# Nanobody design review: D-aminoacyl-tRNA deacylase

Target, D-aminoacyl-tRNA deacylase: MKAVVTRVRSASVVVDDSVVGSIPDSDVGGLLVLIGVATGDTSATARAMAEKLARLRIFEGSTADGRPTEVSALDVDAPMLVVSQFTLMGDTSHGRRPSWSAAAKPAEAEPIFNACVEELRDRGLSVDTGVFGAYMAVESVNDGPFTVLVDIPSGDRS

Starting nanobody, numbered sequentially along its chain: QVQLVESGGGSVQAGGSLRLSCAASGYIPSIHSIAWFRQAPGKGDERVAVILIKEGILNYADSVKGRFTISQDNAKNTVYLQMNSLKPEDTALYYCASKQISEGGKPTYNWGQGTQVTVSS

Computed backbone of the complex, before any changes:
């Protein structure tokens, strides 16, 4: 399972000219998370991804003496917008055409994607989503330079 | 169970300072973080500052950065909010909340009753 995680001031997902999910523009902002589900991913993979996303320290913090440091979305209760993006599983290592064979098919991917979202919600995070399988227009405003790649190998890592 | 009691609220003129206290009692070692919230009339709740109790790491809302300082005194199980350069917009009910995180990762919150801060022009 792969994710692209961006710290945003605002984000939205639009389907057929309607906003179906969002992070409103606010001082807190939030995380826009694009998730690609791989073949062989399980609910255990989804749970590991959710733990990583919740605790990833990319929000602003400081030490008691005023030095810059970072805190997680869990620490500051930052909202998330989590969007299915199977094309993150694209293999670009051969030729100019990506291979999509590593991506789980929709019927396999959707339950695993939903397990990740539910695990984040169970941790007390406010999580909004797009529409799985829809053509989605994703709009966002980045909050500084924080875009991070997260890769959780499928369950054969045991 | 964690119990939280706020104190230090009152009335002050713009440009003044106040220090709020959040005294914690009960099962203290399990506290992950303590946050200060405020609720102004006709507005929703705003989190203004957070302290991670174990690490002493701080976070501030943009609206209070450089004016407010959150701190802790471990000997007294107390978290403070030092509020400097106060503005009429800072008028609100200020309350603290604790977050505990169980082994399952599910949070539990405890809330204080709050203390009123009024800033006159």
């Amino acid at each position: 399972m792969k994710a692209v995680v961006t710290r945003v001031r605002s984000a939205s997902v639009v389907v057929d000219d309607s906003v179906v999910g969002s992070i409103p523009d606010s001082d807190v902002g939030g995380l826009l998370v694009l998730i690609g589900v791989a073949t062989g991913d399980t609910s255990a993979t989804a749970r590991a991804m959710a733990e990583k996303l919740a605790r990833l320290r990319i929000f602003e913090g400081s030490t008691a003496d005023g030095r810059p440091t970072e805190v997680s979305a869990l620490d500051v209760d930052a909202p998330m917008l989590v969007v299915s993006q199977f094309t993150l599983m694209g293999d670009t290592s051969h030729g100019r055409r990506p291979s999509w064979s590593a991506a789980a098919k929709p019927a396999e991917a959707e339950p695993i994607f939903n397990a990740c979202v539910e695990e984040l919600r169970d941790r007390g995070l406010s999580v909004d989503t797009g529409v799985f399988g829809a053509y989605m227009a994703v709009e966002s405003v980045n909050d500084g330079p924080f875009t991070v790649l997260v890769d959780i190998p499928s369950g054969d890592r045991s | 169970q964690v119990q939280l009691v706020e104190s230090g609220g009152g009335s002050v003129q713009a440009g003044g300072s106040l220090r709020l206290s959040c005294a914690a009692s009960g099962y203290i070692p399990s506290i992950h973080s303590i946050a200060w919230f405020r609720q102004a009339p006709g507005k929703g709740d705003e989190r203004v500052a957070v302290i991670l109790i174990k690490e002493g790491i701080l976070n501030y809302a943009d609206s209070v950065k450089g004016r407010f300082t959150i701190s802790q005194d471990n000997a007294k199980n107390t978290v403070y909010l030092q509020m400097n350069s106060l503005k009429p917009e800072d008028t609100a009910l200020y309350y603290c909340a604790s977050k505990q995180i169980s082994e399952g990762g599910k949070p539990t919150y405890n809330w204080g009753q709050g203390t009123q801060v009024t800033v006159s022009s």

All structures and binding outcomes here were computed, and none came from an experiment.

(1) H32Y + V50N, in the binder's CDR1 and CDR2, was strongly disfavored by the calculation compared with the starting design. H32 had hydrogen-bonded to target D75, which V50 only grazed. The candidate docked differently, with Y32 against target V15 and A134 and bonded to the backbone of Y135, and N50 bonded to the backbone of target D16. Losing the histidine's bond may have unsettled the original pose, but neither swap was tested alone.

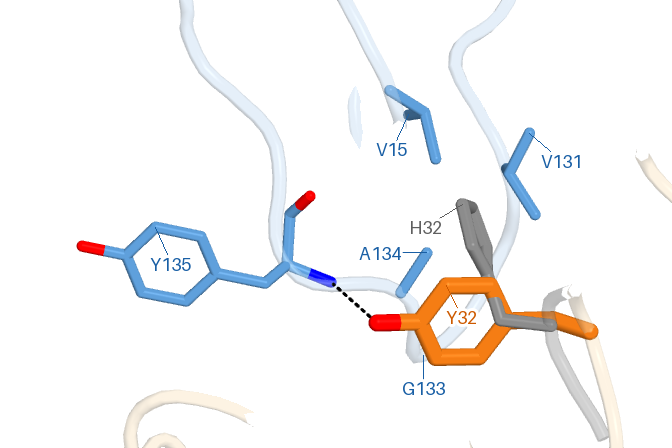
H32Y near target V15, A134 and Y135, with the old binder laid onto the new pose (old side chain gray, new one orange, target residues blue). Here and below, any dashes link polar atoms that lie close in one sampled model; the text goes by what most predictions agree on, which may be fewer bonds.

(2) N59A + G105W, in CDR2 and CDR3, gave lower predicted affinity. N59 had hydrogen-bonded to the backbone of target E60 and rested on V76, whereas the short, nonpolar alanine hardly reached either. Binder L58 also lost contact with target T63. W105 found new packing on target E119 and R123, which apparently did not make up for these losses.

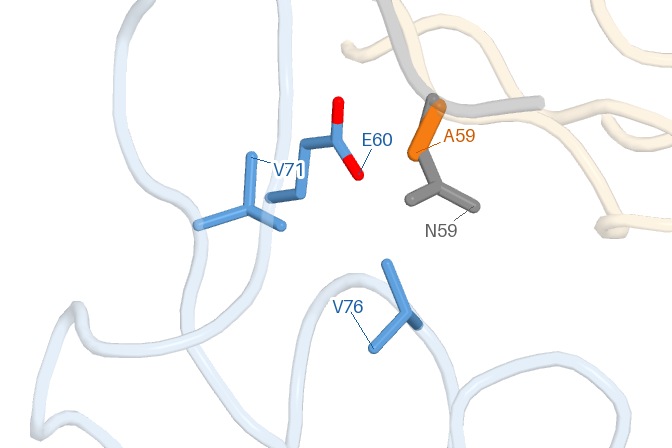
N59A with target E60, V71 and V76.

(3) G56D + I101L, in CDR2 and CDR3, was predicted to improve binding and became the running best. Like the glycine before it, D56 only brushed target S62, T63 and A64, while L101 touched target L74 more lightly than isoleucine had. Binder L58 gained packing on target A64, but the contacts of the swapped residues did not explain the improvement.

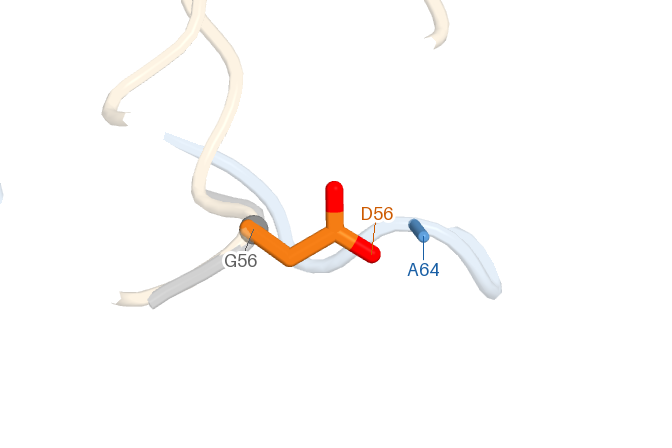
G56D beside target A64.

(4) With L58K in CDR2, predicted affinity was far lower. L58 had paired its backbone with that of target S62 and laid its side chain over T63 and A64. The candidate could not be placed reliably on the target, suggesting that a flexible, charged side chain was a poor substitute for leucine's packing.

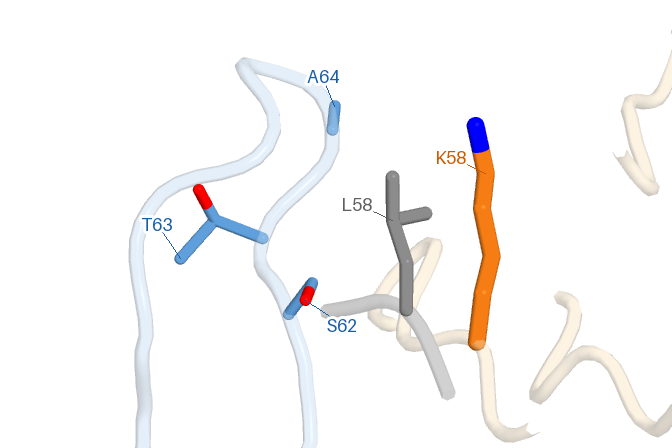
L58K with target S62, T63 and A64.

(5) K99R, in CDR3, was predicted to impair binding severely. Arginine kept the lysine's salt bridge to target D77 and its hydrogen bond to the backbone of target L74, and even added packing on L74. The contacts did not account for the loss, though the broad guanidinium group may have fitted less well than a compact amine.

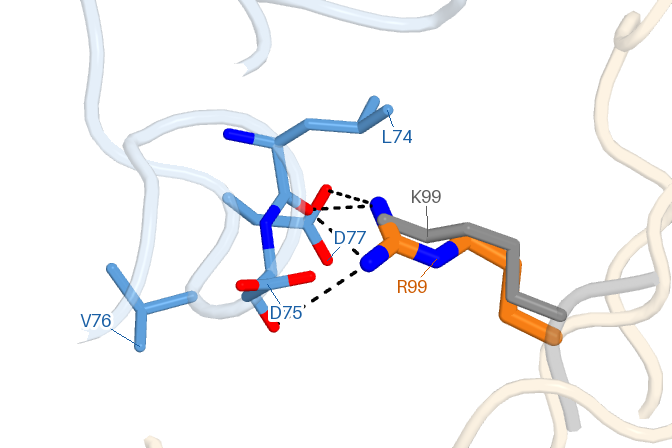
K99R among target L74, D75, V76 and D77.

(6) The calculation strongly disfavored L52N + K99Y, in CDR2 and CDR3. No dependable pose emerged. L52 had rested against target D75, and K99 had made a salt bridge to target D77 that neutral tyrosine could not reproduce. The lost charge, the more polar residue at binder position 52, or both could have been responsible.

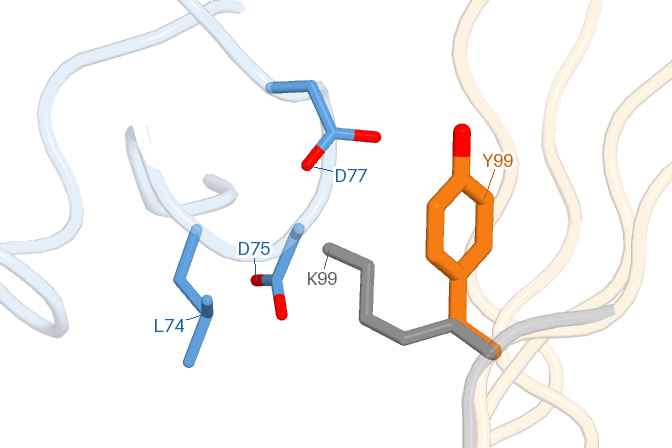
K99Y laid onto the earlier design's pose, with target L74, D75 and D77.

(7) Predicted affinity was lower for L52I + Y109W, in CDR2 and CDR3. I52 still lay against target D75, while the larger ring of W109 met target D77 in place of the tyrosine's contact with G124. Either isoleucine's different branching or the shifted ring contact might have carried the cost.

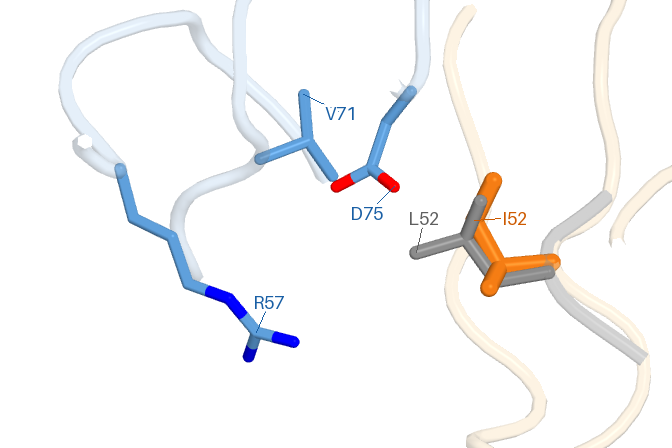
L52I with target R57, V71 and D75.

(8) H32N + I57P, in CDR1 and CDR2, was heavily disfavored by the calculation, and its placement was uncertain. H32 had bonded to target D75, and I57 had leaned on target T69. Asparagine may have been too short to keep that bond, and proline may have distorted the binder backbone next to L58's pairing with target S62.

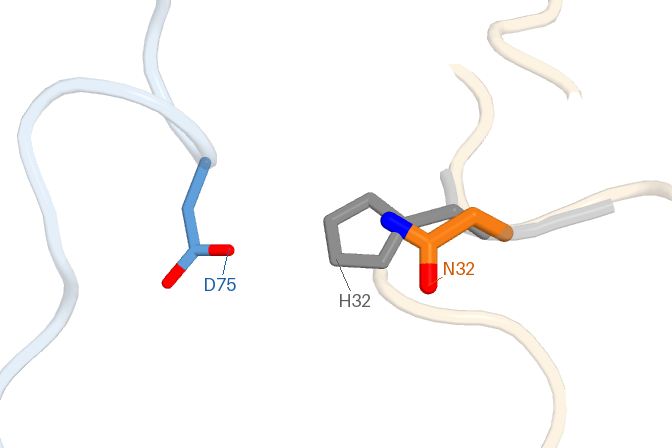
H32N laid onto the earlier design's pose, with target D75.

(9) L58T, in CDR2, was predicted to impair binding. The backbone hydrogen bond with target S62 survived, but the packing on T63 and A64 disappeared. This suggested that leucine's longer nonpolar side chain contributed something beyond the backbone pairing.

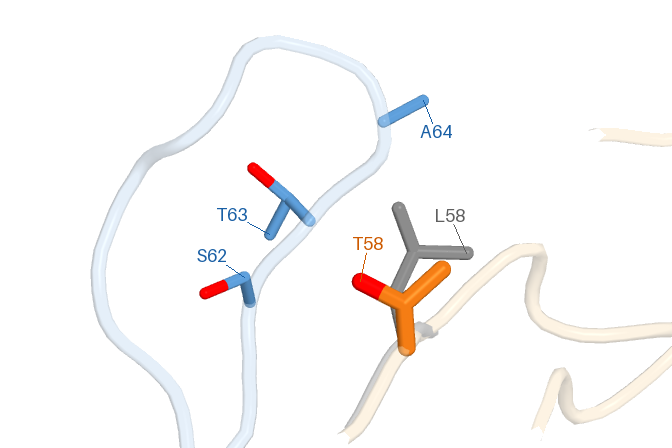
L58T beside target S62, T63 and A64.

(10) For I57E + G104E, in CDR2 and CDR3, predicted affinity was much lower. The model found no convincing pose. I57 had packed against target T69, whereas G104 had no stable partner. Putting a charge into the isoleucine's packing site seemed the likelier cause, although the swaps were not separated.

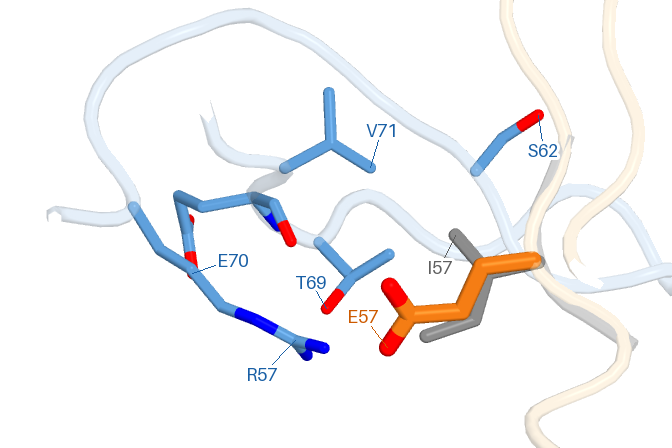
I57E laid onto the earlier design's pose, with target R57, T69, E70 and V71.

(11) S33T + G104S, in CDR1 and CDR3, was favored by the calculation, and both swaps joined the running best. Neither position had held a steady contact, but now T33 lightly touched target D75 and S104 grazed target R123. Binder L52 gained packing on target V71 and binder L101 on target L74, while binder L58 lost target A64. The benefit may have come from a subtle resettling of the interface.

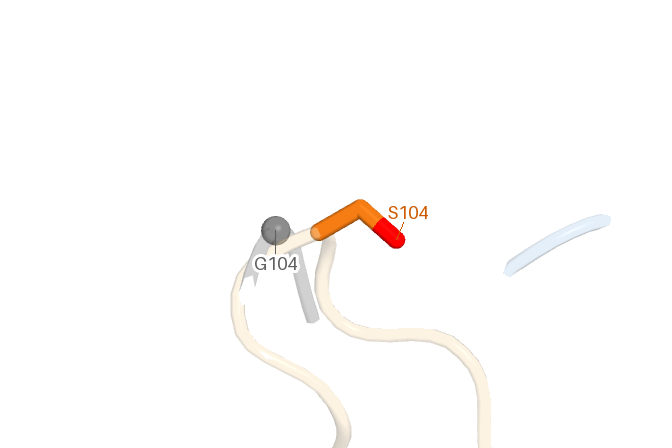
G104S, with no target residue near enough to be drawn.

(12) L52Y + N59Q, both in CDR2, was predicted to impair binding greatly and yielded no reliable pose. L52 had fitted against target V71 and D75, and N59 had bonded to the backbone of target E60 while touching V76. Both replacements were larger, so crowding was a plausible cause.

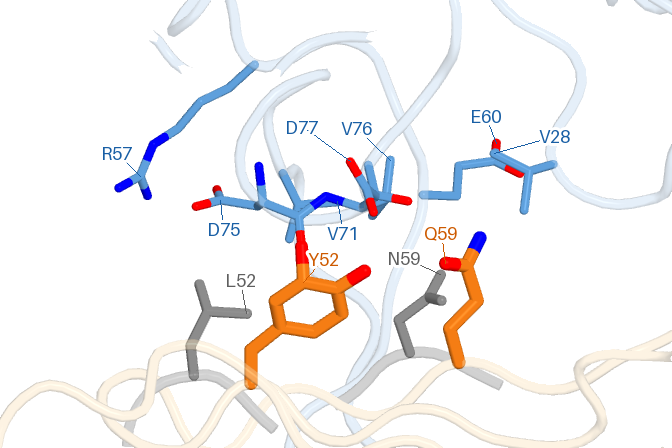
L52Y + N59Q with target E60, V71, D75 and V76.

(13) L52F on its own gave far lower predicted affinity. Leucine had packed on target V71 and D75, but with phenylalanine the binder could not be docked with confidence. Since both side chains are hydrophobic, the ring's size or shape was the probable difficulty.

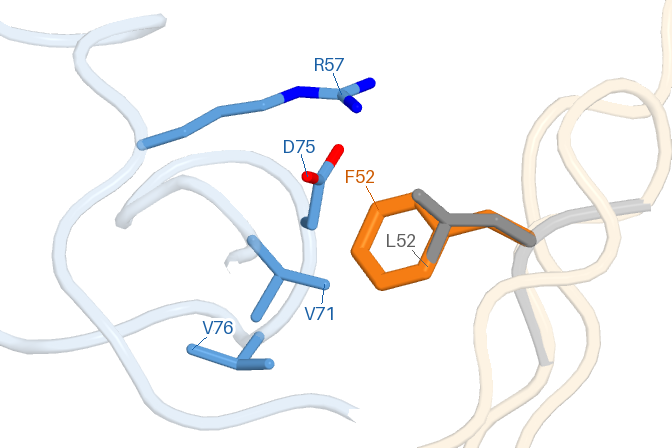
L52F laid onto the earlier design's pose, with target R57, V71, D75 and V76.

(14) D56E + I57T, at neighboring CDR2 positions, was strongly disfavored by the calculation. Its pose remained unresolved. D56 had only skimmed target S62 to A64, while I57 had packed on target T69. Threonine kept isoleucine's branching but offered less nonpolar surface, which may have mattered, though the longer acid could also have contributed.

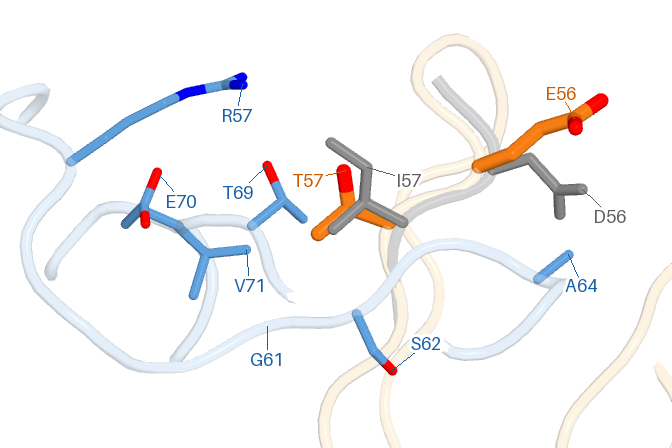
D56E + I57T laid onto the earlier design's pose, with target S62, A64, T69 and V71.

(15) With P107A in CDR3, predicted affinity was higher, and the candidate became the running best. Proline had lain against target R123 and G124. Alanine kept the R123 contact and formed a backbone-to-backbone hydrogen bond with target D122, plausibly through the amide hydrogen that proline lacks. Elsewhere, binder T33 settled onto target D75, binder K99 bonded to the backbone of target R123, and the backbone of binder S104 bonded to target R47.

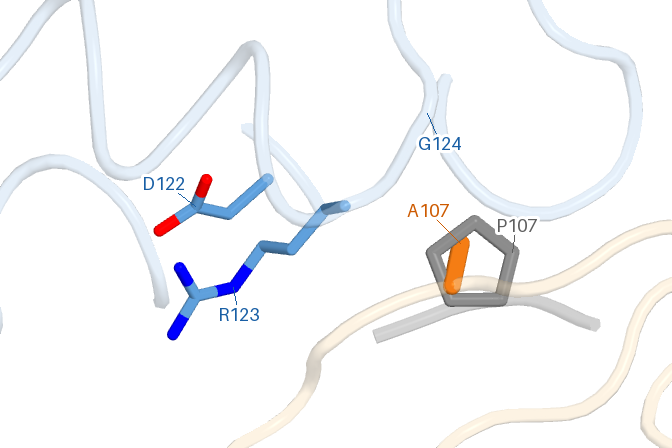
P107A with target D122, R123 and G124.

(16) I57Y, in CDR2, was predicted to impair binding sharply. Tyrosine kept the contact with target T69 and also reached G61, V71 and V76, and binder H32, D56 and S104 gained contacts too. However, binder T33 lost its packing on target D75, binder N59 its packing on target V76, and binder K99 its bond to target R123. The ring may have won its extra surface at the expense of more useful interactions.

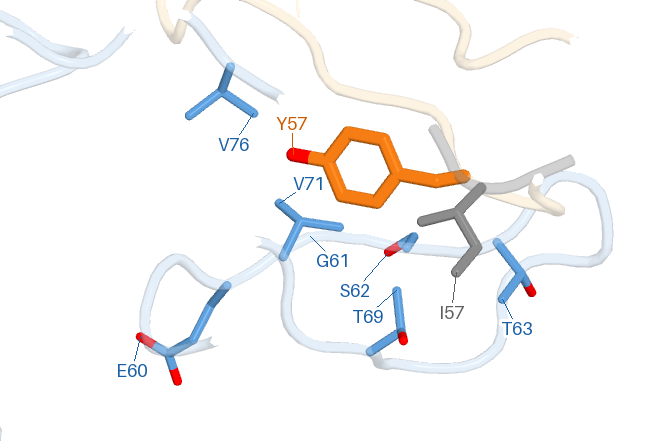
I57Y among target G61, T69, V71 and V76.

(17) The calculation disfavored E55D + L58T, both in CDR2. The shorter acid preserved the salt bridge with target R57. T58 kept the backbone pairing with target S62 and added a hydrogen bond there, but gave up packing on T63, and binder Y109 stopped packing on target D77. Because L58T had also been disfavored alone, it was the likelier cause.

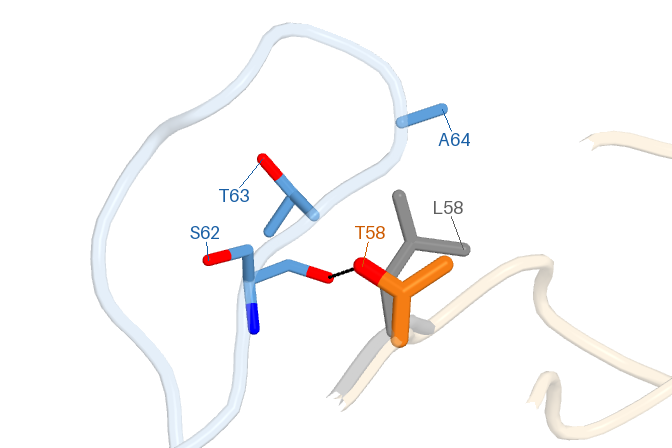
L58T with target S62, T63 and A64.

(18) L101F + G105A, both in CDR3, had lower predicted affinity. F101 kept the contact with target L74 and extended to R123, while A105, like glycine, only grazed target D122 and R123. The contacts that binder T33, K99 and S104 had gained with P107A all disappeared, perhaps because the added bulk shifted the loop.

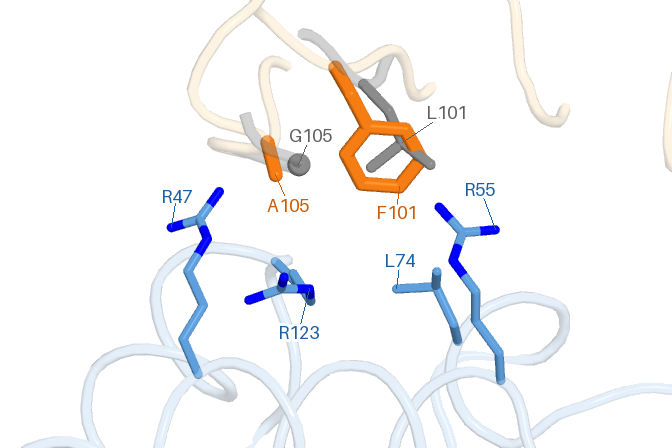
L101F + G105A with target R47, R55, L74 and R123.

The best design overall was candidate 15, carrying S33T + G56D + I101L + G104S + P107A. Its predicted affinity was far higher than that of the starting design, and its interface was modelled with confidence.

Final nanobody: QVQLVESGGGSVQAGGSLRLSCAASGYIPSIHTIAWFRQAPGKGDERVAVILIKEDILNYADSVKGRFTISQDNAKNTVYLQMNSLKPEDTALYYCASKQLSESGKATYNWGQGTQVTVSS

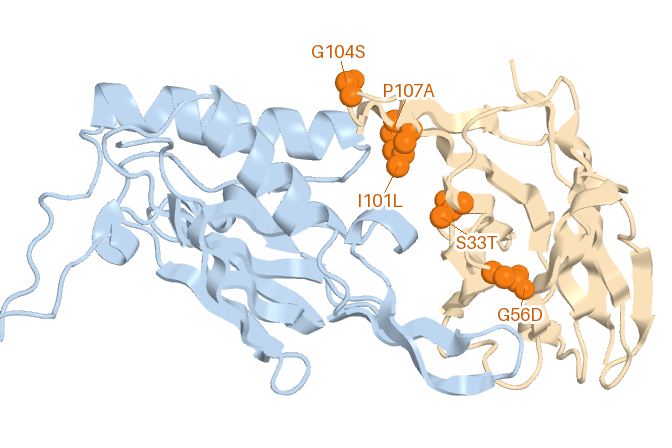
The whole final complex, with the target pale blue, the binder pale orange and the side chains that differ from the start as orange spheres.

The predictions favored a binder that surrounded target L74 to D77 with closely fitted side chains. Lysine at binder position 99 paired with target D77 and bonded to the backbones of L74 and R123, and even arginine was no substitute. Target D75 took a hydrogen bond from binder H32 and packing from binder T33 and L52. Binder L101 covered target L74, binder Y109 bonded to target D77 and G124, and the binder's framework R47 held the backbone of target V76.

Along the target's strands, the calculation preferred medium-sized aliphatic residues in CDR2: L52 on target V71, I57 on target T69, and L58 on target T63 with its backbone paired to S62. Polar contacts accompanied them, from binder E55 to target R57 and from binder N59 and K65 to target E60. In CDR3, it favored alanine over proline at position 107, with a backbone free to bond to target D122.

The predictions argued against aromatic rings at binder positions 52 and 57, and against lysine or threonine at 58. Replacing H32 or N59, putting a polar residue or proline at 57, and enlarging 101, 105 or 109 also looked unpromising, though that evidence came only from paired swaps. Extra contacts from a bigger side chain were a poor guide to predicted affinity, and the favored candidates made small changes that left the established anchors in place.